Designing a minibinder against a DUF6036 protein

A leucine on a target loop, met by two of the binder's helices, is the landmark of this site on a DUF6036 domain-containing protein from Nitrospirota. The binder has 79 residues. All structures and binding outcomes here are computational estimates, and none has been measured.

Target sequence: MFYEEIFKSLNKRHIDYVVVGGVALVLHGIVRLTADLDLMLSLEEKNIARFVDVMNEFGYKPRIPVKAEELLDPKKRDYWLKEKNMKVFSFYHPHEAISLIDIFIYEPVDYNELKKHSVKMKIGNFFVPVTSIDDLIRLKKISGRKQDIEDIKVLKEIKKYEKKQK

Starting binder: SVLDMILKLGEEYPDFIKESQVKKLIEILKIKDKEEKLKEIEKLEKSVNKYLLKNGKPKASKELGLAVMEILQKIMQSN

Modelled complex:
């Protein structure tokens, strides 16, 4: 339910995004506790501006002490990435304590290819673009954490299953 | 209530989640220590995912995955 209203607004505003991370795992059929919504956005200025408008509309605040509009500045994103080793910009809601909305501030993989490979998945009455199993594996290999290694194993089994269904 | 959601999960998805796993969710709901609760949730996740893969239904259970995610979030918010 909580994510449903966010996705509805993202779609209504024609924001160019792809769902990645834990919610993408769940939408591919992995059972997982996840509180965070992880997105990759097109980092074009107009697209980021529309996304910031949605965050403001729902009362989401930057987790770091900056204005959300600073996300639009590629020099600020580059500074955060290179000088602070910050790969995602996080939004929190004061009244939704465990929910973060994380957006990548750089392209660990090419965004246009990620979007091209994405799968539209039905949530309620609308569709959400979700990263492909292959691209989800690519992203998890880049991060390389212990949980990511386990997730890759399960994703490969799902991929095998889908091949057999052809 | 969260208990009602767990019971409804077992009624709606009998082909995708075992009765023992539904009972385990009820046990986890009663755990008060957050760190212990998270550890038991991780064990349950592995158990359910293994069961779904063994039975060849992981893709067909998107609705189950979303329902379980919501229940787990509410279990963590309880107390």
């Amino acid at each position: 339910m909580f994510y449903e209203e966010i996705f509805k607004s993202l779609n209504k505003r024609h924001i160019d995004y792809v769902v990645v991370g834990g919610v993408a795992l769940v939408l591919h059929g992995i059972v997982r506790l996840t509180a965070d919504l992880d997105l990759m956005l097109s980092l074009e200025e107009k697209n980021i501006a529309r996304f910031v408008d949605v965050m403001n509309e729902f009362g989401y605040k930057p987790r770091i002490p900056v204005k959300a509009e600073e996300l639009l500045d590629p020099k600020k994103r580059d500074y955060w990435l290179k000088e602070k080793n910050m790969k995602v910009f996080s939004f929190y809601h004061p009244h939704e304590a465990i929910s973060l909305i994380d957006i990548f501030i750089y392209e660990p993989v090419d965004y246009n290819e990620l979007k091209k490979h994405s799968v539209k998945m039905k949530i309620g009455n609308f569709f959400v673009p979700v990263t492909s199993i292959d691209d989800l594996i690519r992203l998890k290999k880049i991060s390389g954490r212990k949980q990511d290694i386990e997730d890759i194993k399960v994703l490969k089994e799902i991929k095998k299953y889908e091949k057999k269904q052809k | 209530s969260v208990l009602d959601m767990i019971l409804k999960l077992g009624e709606e998805y009998p082909d995708f989640i075992k009765e023992s796993q539904v009972k385990k969710l009820i046990e986890i709901l009663k755990i008060k220590d957050k760190e212990e609760k998270l550890k038991e949730i991780e064990k349950l996740e592995k158990s359910v995912n293994k069961y779904l893969l063994k039975n060849g239904k992981p893709k067909a259970s998107k609705e189950l995955g979303l329902a379980v995610m919501e229940i787990l979030q509410k279990i963590m918010q309880s107390n």

The landmark is target Leu33. Binder helices 3 and 4 lie against its loop, which includes Val31 and Arg32, and helix 4 also meets target Val26 and Leu27. The binder's connecting loop reaches a target helix bearing Tyr161 and Glu162. Each variant is built on and compared with the reference, the best design so far. Mutations always refer to the binder.

1. With M69L, the variant is expected to bind about as well as the reference, which stays. In helix 4, Met69 rests on target Val26 and Thr34. Leucine keeps both and adds Leu33, so either nonpolar side chain seems to suit this spot.

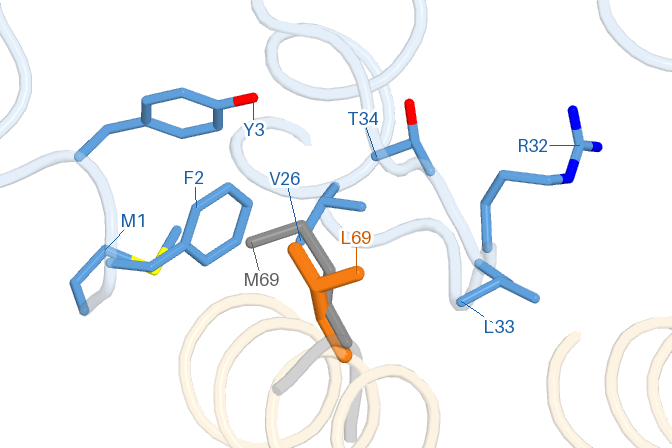
M69L near target Val26, Leu33 and Thr34, with the old side chain gray, the new one orange and target residues blue. Only one of the repeated predictions is pictured each time, with dashes for its possible hydrogen bonds; the text counts only contacts that most of the models share.

2. L66Y is expected to give a weaker binder and is dropped. Leu66, in helix 4, sits against target Val26 and Leu27. Tyrosine keeps Leu27 and reaches Met1 and Ile123 but leaves Val26. The rigid ring may fit less comfortably than leucine does.

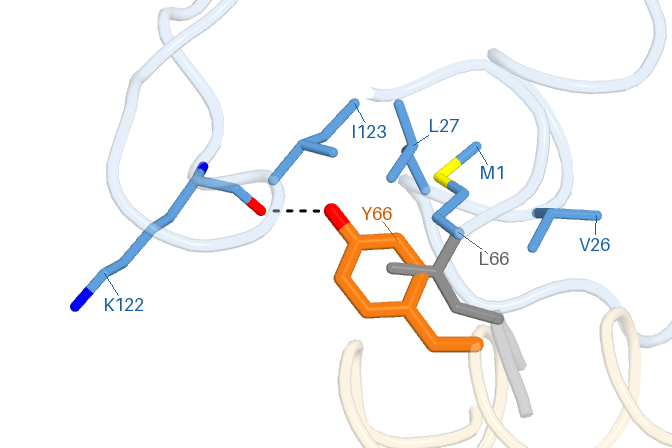
L66Y beside target Met1, Val26, Leu27 and Ile123.

3. Predicted binding hardly moves with E45D, so Glu45 stays in helix 3. The shorter aspartate gives up the salt bridge to target Arg32 and the contact with Val31, but still hydrogen-bonds to the Leu33 backbone. Nearby binder leucines pick up Val31 and Leu33 as other contacts lapse, perhaps balancing the exchange.

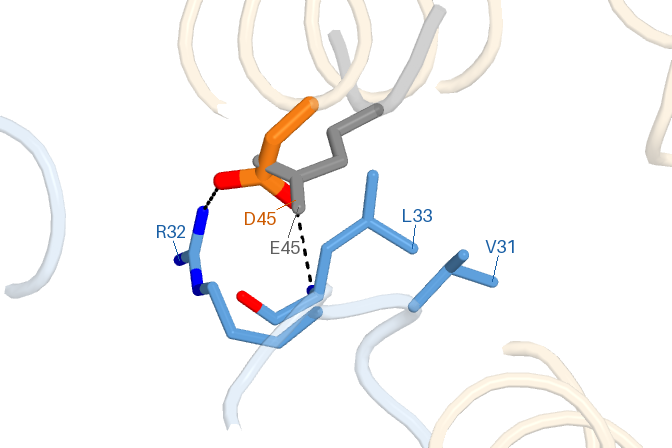
E45D beside target Val31, Arg32 and Leu33.

4. Together, V48I and M69L are expected to make a stronger binder, and this becomes the reference. Ile48, in helix 3, covers target Val31 as valine did, while Leu69 again adds Leu33. Since M69L alone made little difference, the gain probably comes from isoleucine's extra carbon, alone or in partnership with Leu69.

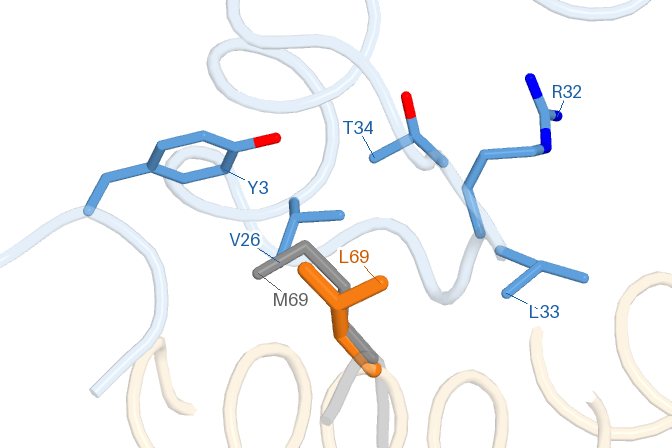
M69L among target Tyr3, Val26, Leu33 and Thr34.

5. A60N leaves expected binding much the same and is not kept. Ala60, in the connecting loop, only grazes target Gly29, and asparagine finds no lasting partner. Small contact shifts elsewhere have little net effect.

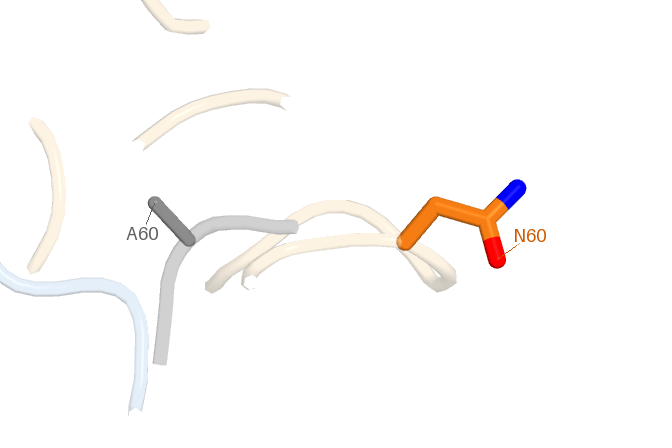
A60N, with the old binder overlaid on the new pose and no target residue near enough to draw.

6. A stronger binder is expected from G65T, which joins the reference. Gly65, in helix 4, scarcely reaches target Val26. Threonine hydrogen-bonds to that residue's backbone and fits against Val26, Gly29, Ile30 and Val31. It appears to fill a gap, with a hydroxyl for the backbone and a methyl for the nonpolar surroundings.

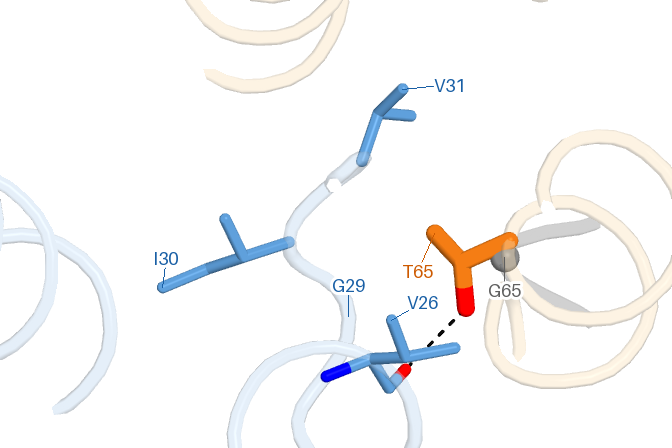
G65T among target Val26, Gly29, Ile30 and Val31.

7. The N49H variant is expected to be on a par with the reference and is set aside. Asn49, in helix 3, touches target Val31 and hydrogen-bonds to its backbone. Histidine trades both for Val154, while binder Lys59 gains target Gly29. The hydrogen bond seems replaceable here.

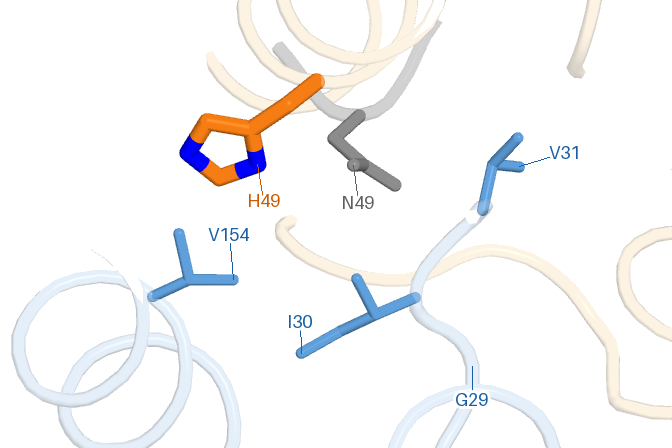
N49H near target Val31 and Val154.

8. Combining N49V with Q77M is expected to weaken the binder, so neither is kept. Val49 also leaves target Val31 for Val154. In helix 4, Gln77 brushes target Glu96 and Ala97, whereas methionine settles on Ile98. Binder Lys46 gains a salt bridge to target Glu150, to no net benefit. The two mutations' effects cannot be separated.

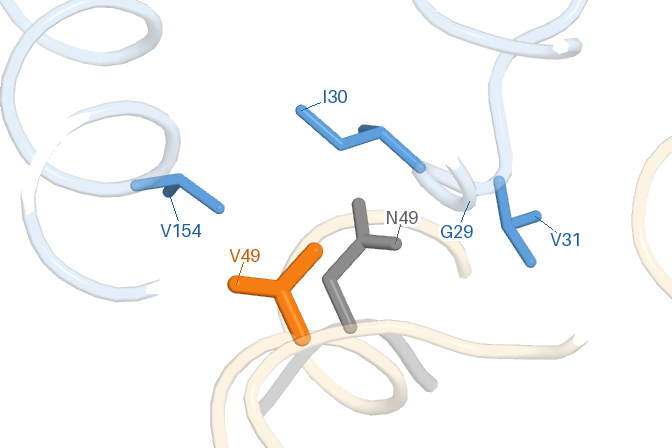
N49V near target Val31 and Val154.

9. Q77G alone is also expected to be a weaker binder, and Gln77 remains. A faint contact with target Glu96 and Ala97 becomes a faint one with Ile98, which explains little. Glycine's flexibility might loosen the end of the helix.

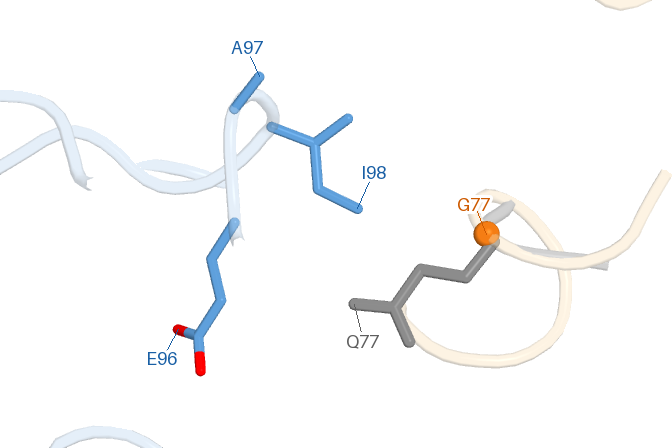
Q77G near target Glu96, Ala97 and Ile98.

10. With I48S, a much weaker binder is expected, so Ile48 stays. Serine still touches target Val31, but the binder shifts. Its Thr65 and Val68 lose Val31, and its Lys59 loses the salt bridge to target Glu162. A small polar side chain probably cannot support the nonpolar cluster around Val31.

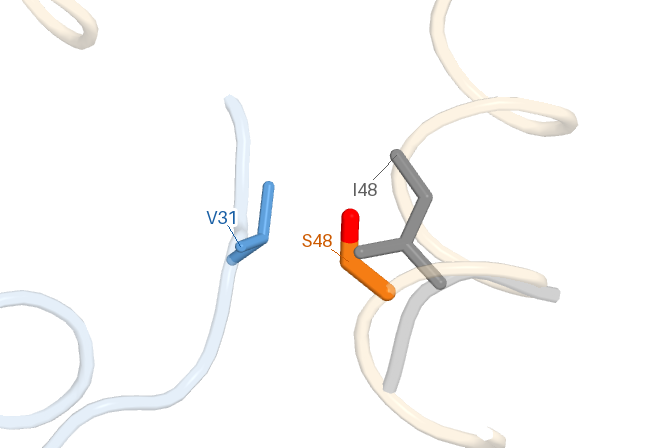
I48S beside target Val31.

11. The pair L66Y and Q77L is expected to be a far weaker binder and is discarded. Tyr66 again leaves target Val26, this time hydrogen-bonding to the Lys122 backbone, and Leu77 only skims Ile98. Binder Lys62 loses target Leu27, and Thr65 loses Ile30 and Val31. Tyrosine was already unfavorable alone, but Q77L may add to the cost.

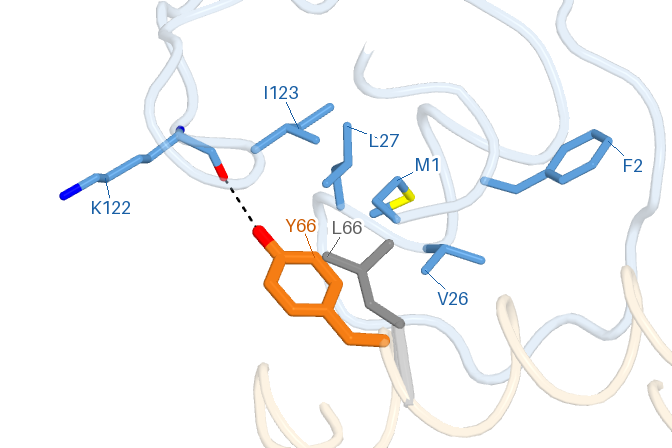
L66Y near target Met1, Val26, Leu27 and Lys122.

12. L72Q is expected to make the binder much weaker, and the reference stands. Both side chains meet target Leu33 from helix 4, but glutamine sets a polar amide against a hydrocarbon. The mismatch seems to spread: binder Val68 loses target Val31, and Gln73 loses its hydrogen bond to the Thr34 backbone.

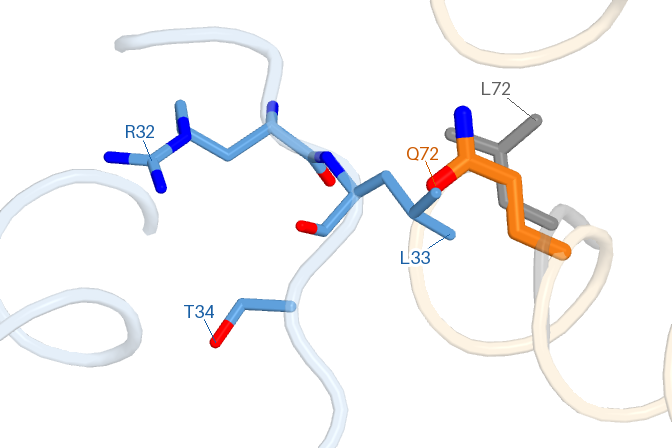
L72Q beside target Arg32, Leu33 and Thr34.

13. Little change in binding is expected from E45T, which is not adopted. Threonine retains only target Val31, giving up the Arg32 salt bridge and the hydrogen bond to the Leu33 backbone. As E45D also suggests, the salt bridge may be worth little, perhaps because water competes for the charges.

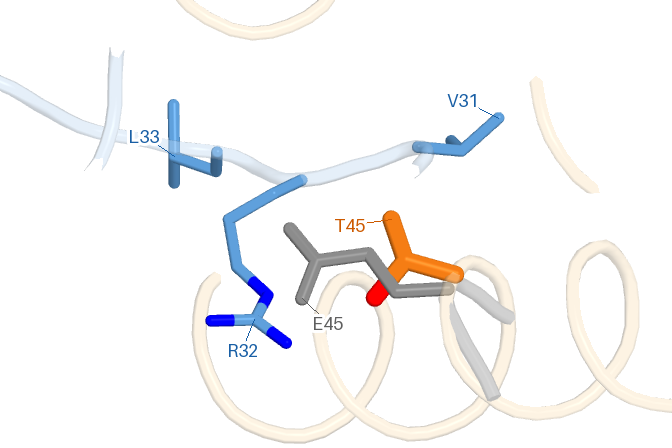
E45T beside target Val31, Arg32 and Leu33.

14. E70A is expected to be neither stronger nor weaker to any clear degree, so Glu70 stays. Neither side chain holds a steady target contact from this point on helix 4. Elsewhere, binder lysines gain contacts and Val68 loses target Val31, with no evident net effect.

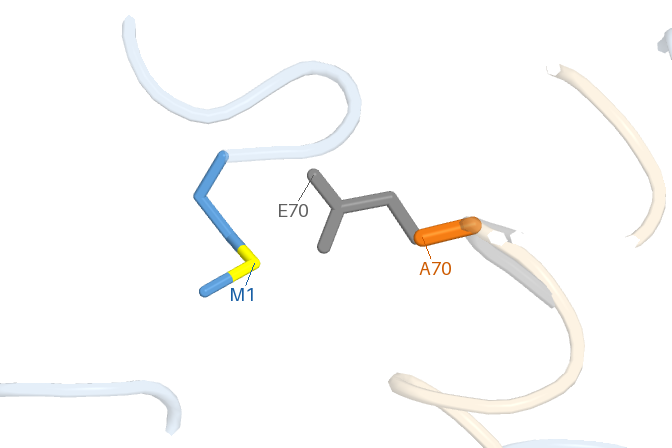
E70A near target Met1.

15. L66F is expected to yield a weaker binder and is dropped. Phenylalanine keeps target Val26 and Leu27 and adds Met1 and Ile123, so lost contacts do not explain the result. With tyrosine also disfavored, the likely problem is the ring's bulk or shape.

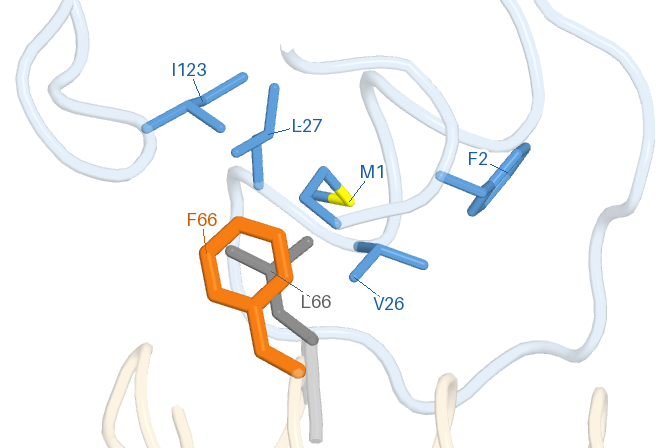
L66F among target Met1, Val26, Leu27 and Ile123.

16. The K62P variant is expected to be a stronger binder and becomes the reference. Near the start of helix 4, lysine lies on target Leu27, whereas proline rests on Met121 and Ile123. Proline is well tolerated in a helix's first turn, and its compact ring plausibly suits this nonpolar strand surface. Binder Leu53 moves from target Glu157 to Ile30 and Tyr161, and the Gly56 backbone hydrogen-bonds to target Gln165. The Arg32 salt bridge is lost.

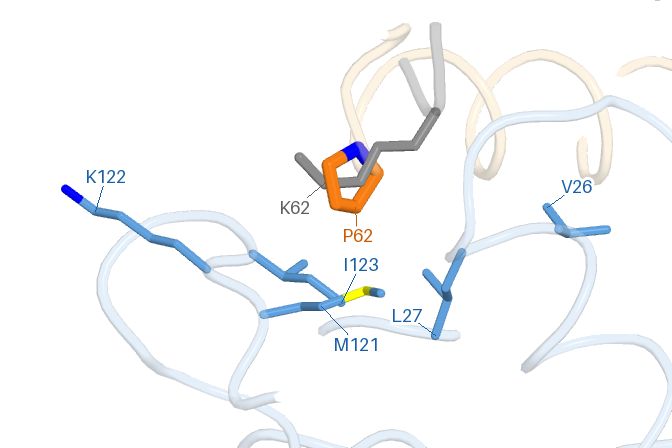
K62P near target Leu27, Met121 and Ile123.

17. For A67K, expected binding is essentially unchanged, and Ala67 stays. The alanine, in helix 4, has no lasting target contact, and lysine only brushes target Met1. Binder Lys59 gains a hydrogen bond to the target His28 backbone without a clear benefit.

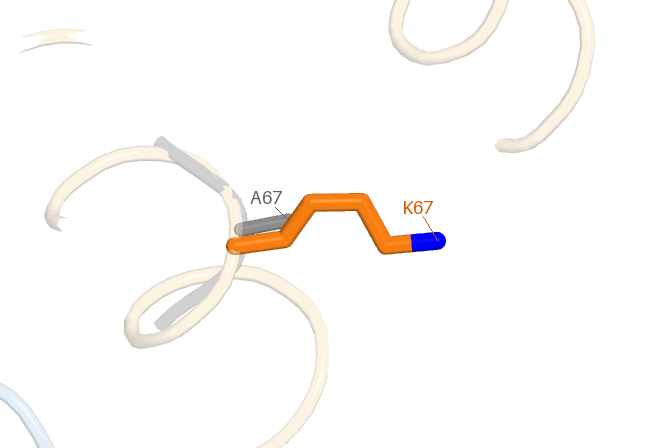
A67K, with no target residue near enough to draw.

The best design overall is variant 16, carrying V48I, K62P, G65T and M69L. It is expected to be a far stronger binder than the starting design, and its interface is predicted with confidence.

Final binder: SVLDMILKLGEEYPDFIKESQVKKLIEILKIKDKEEKLKEIEKLEKSINKYLLKNGKPKASPELTLAVLEILQKIMQSN

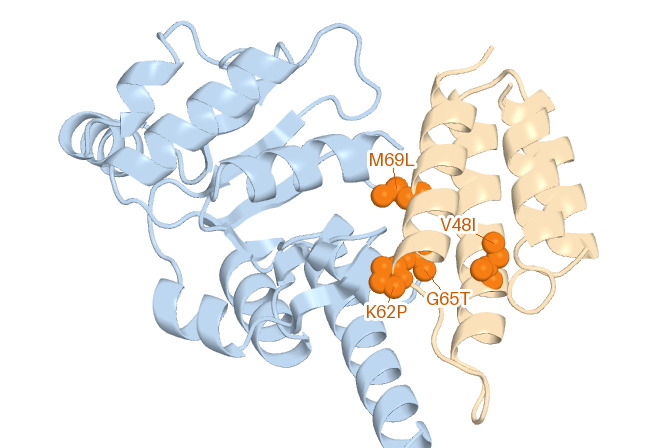
The whole final complex, with the target pale blue, the binder pale orange and side chains that differ from the start as orange spheres.

For this target, the predictions favor close nonpolar cover of the loop bearing Val31 and Leu33. Binder Ile48 and Val68 lie on the valine, while Ile41, Leu69, Leu72 and Met76 surround the leucine. Threonine is favored at binder position 65, where it can both pack and hydrogen-bond to the target Val26 backbone, and proline at 62, against target Met121 and Ile123. In the final model, the connecting loop adds backbone hydrogen bonds to target Tyr161 and Gln165.

Positions 45, 60, 67 and 70 tolerate the changes tried, as does 49 with histidine, and the salt bridge to target Arg32 appears dispensable. The predictions argue against polar replacements for Ile48 or Leu72, aromatic rings in place of Leu66, and glycine at 77.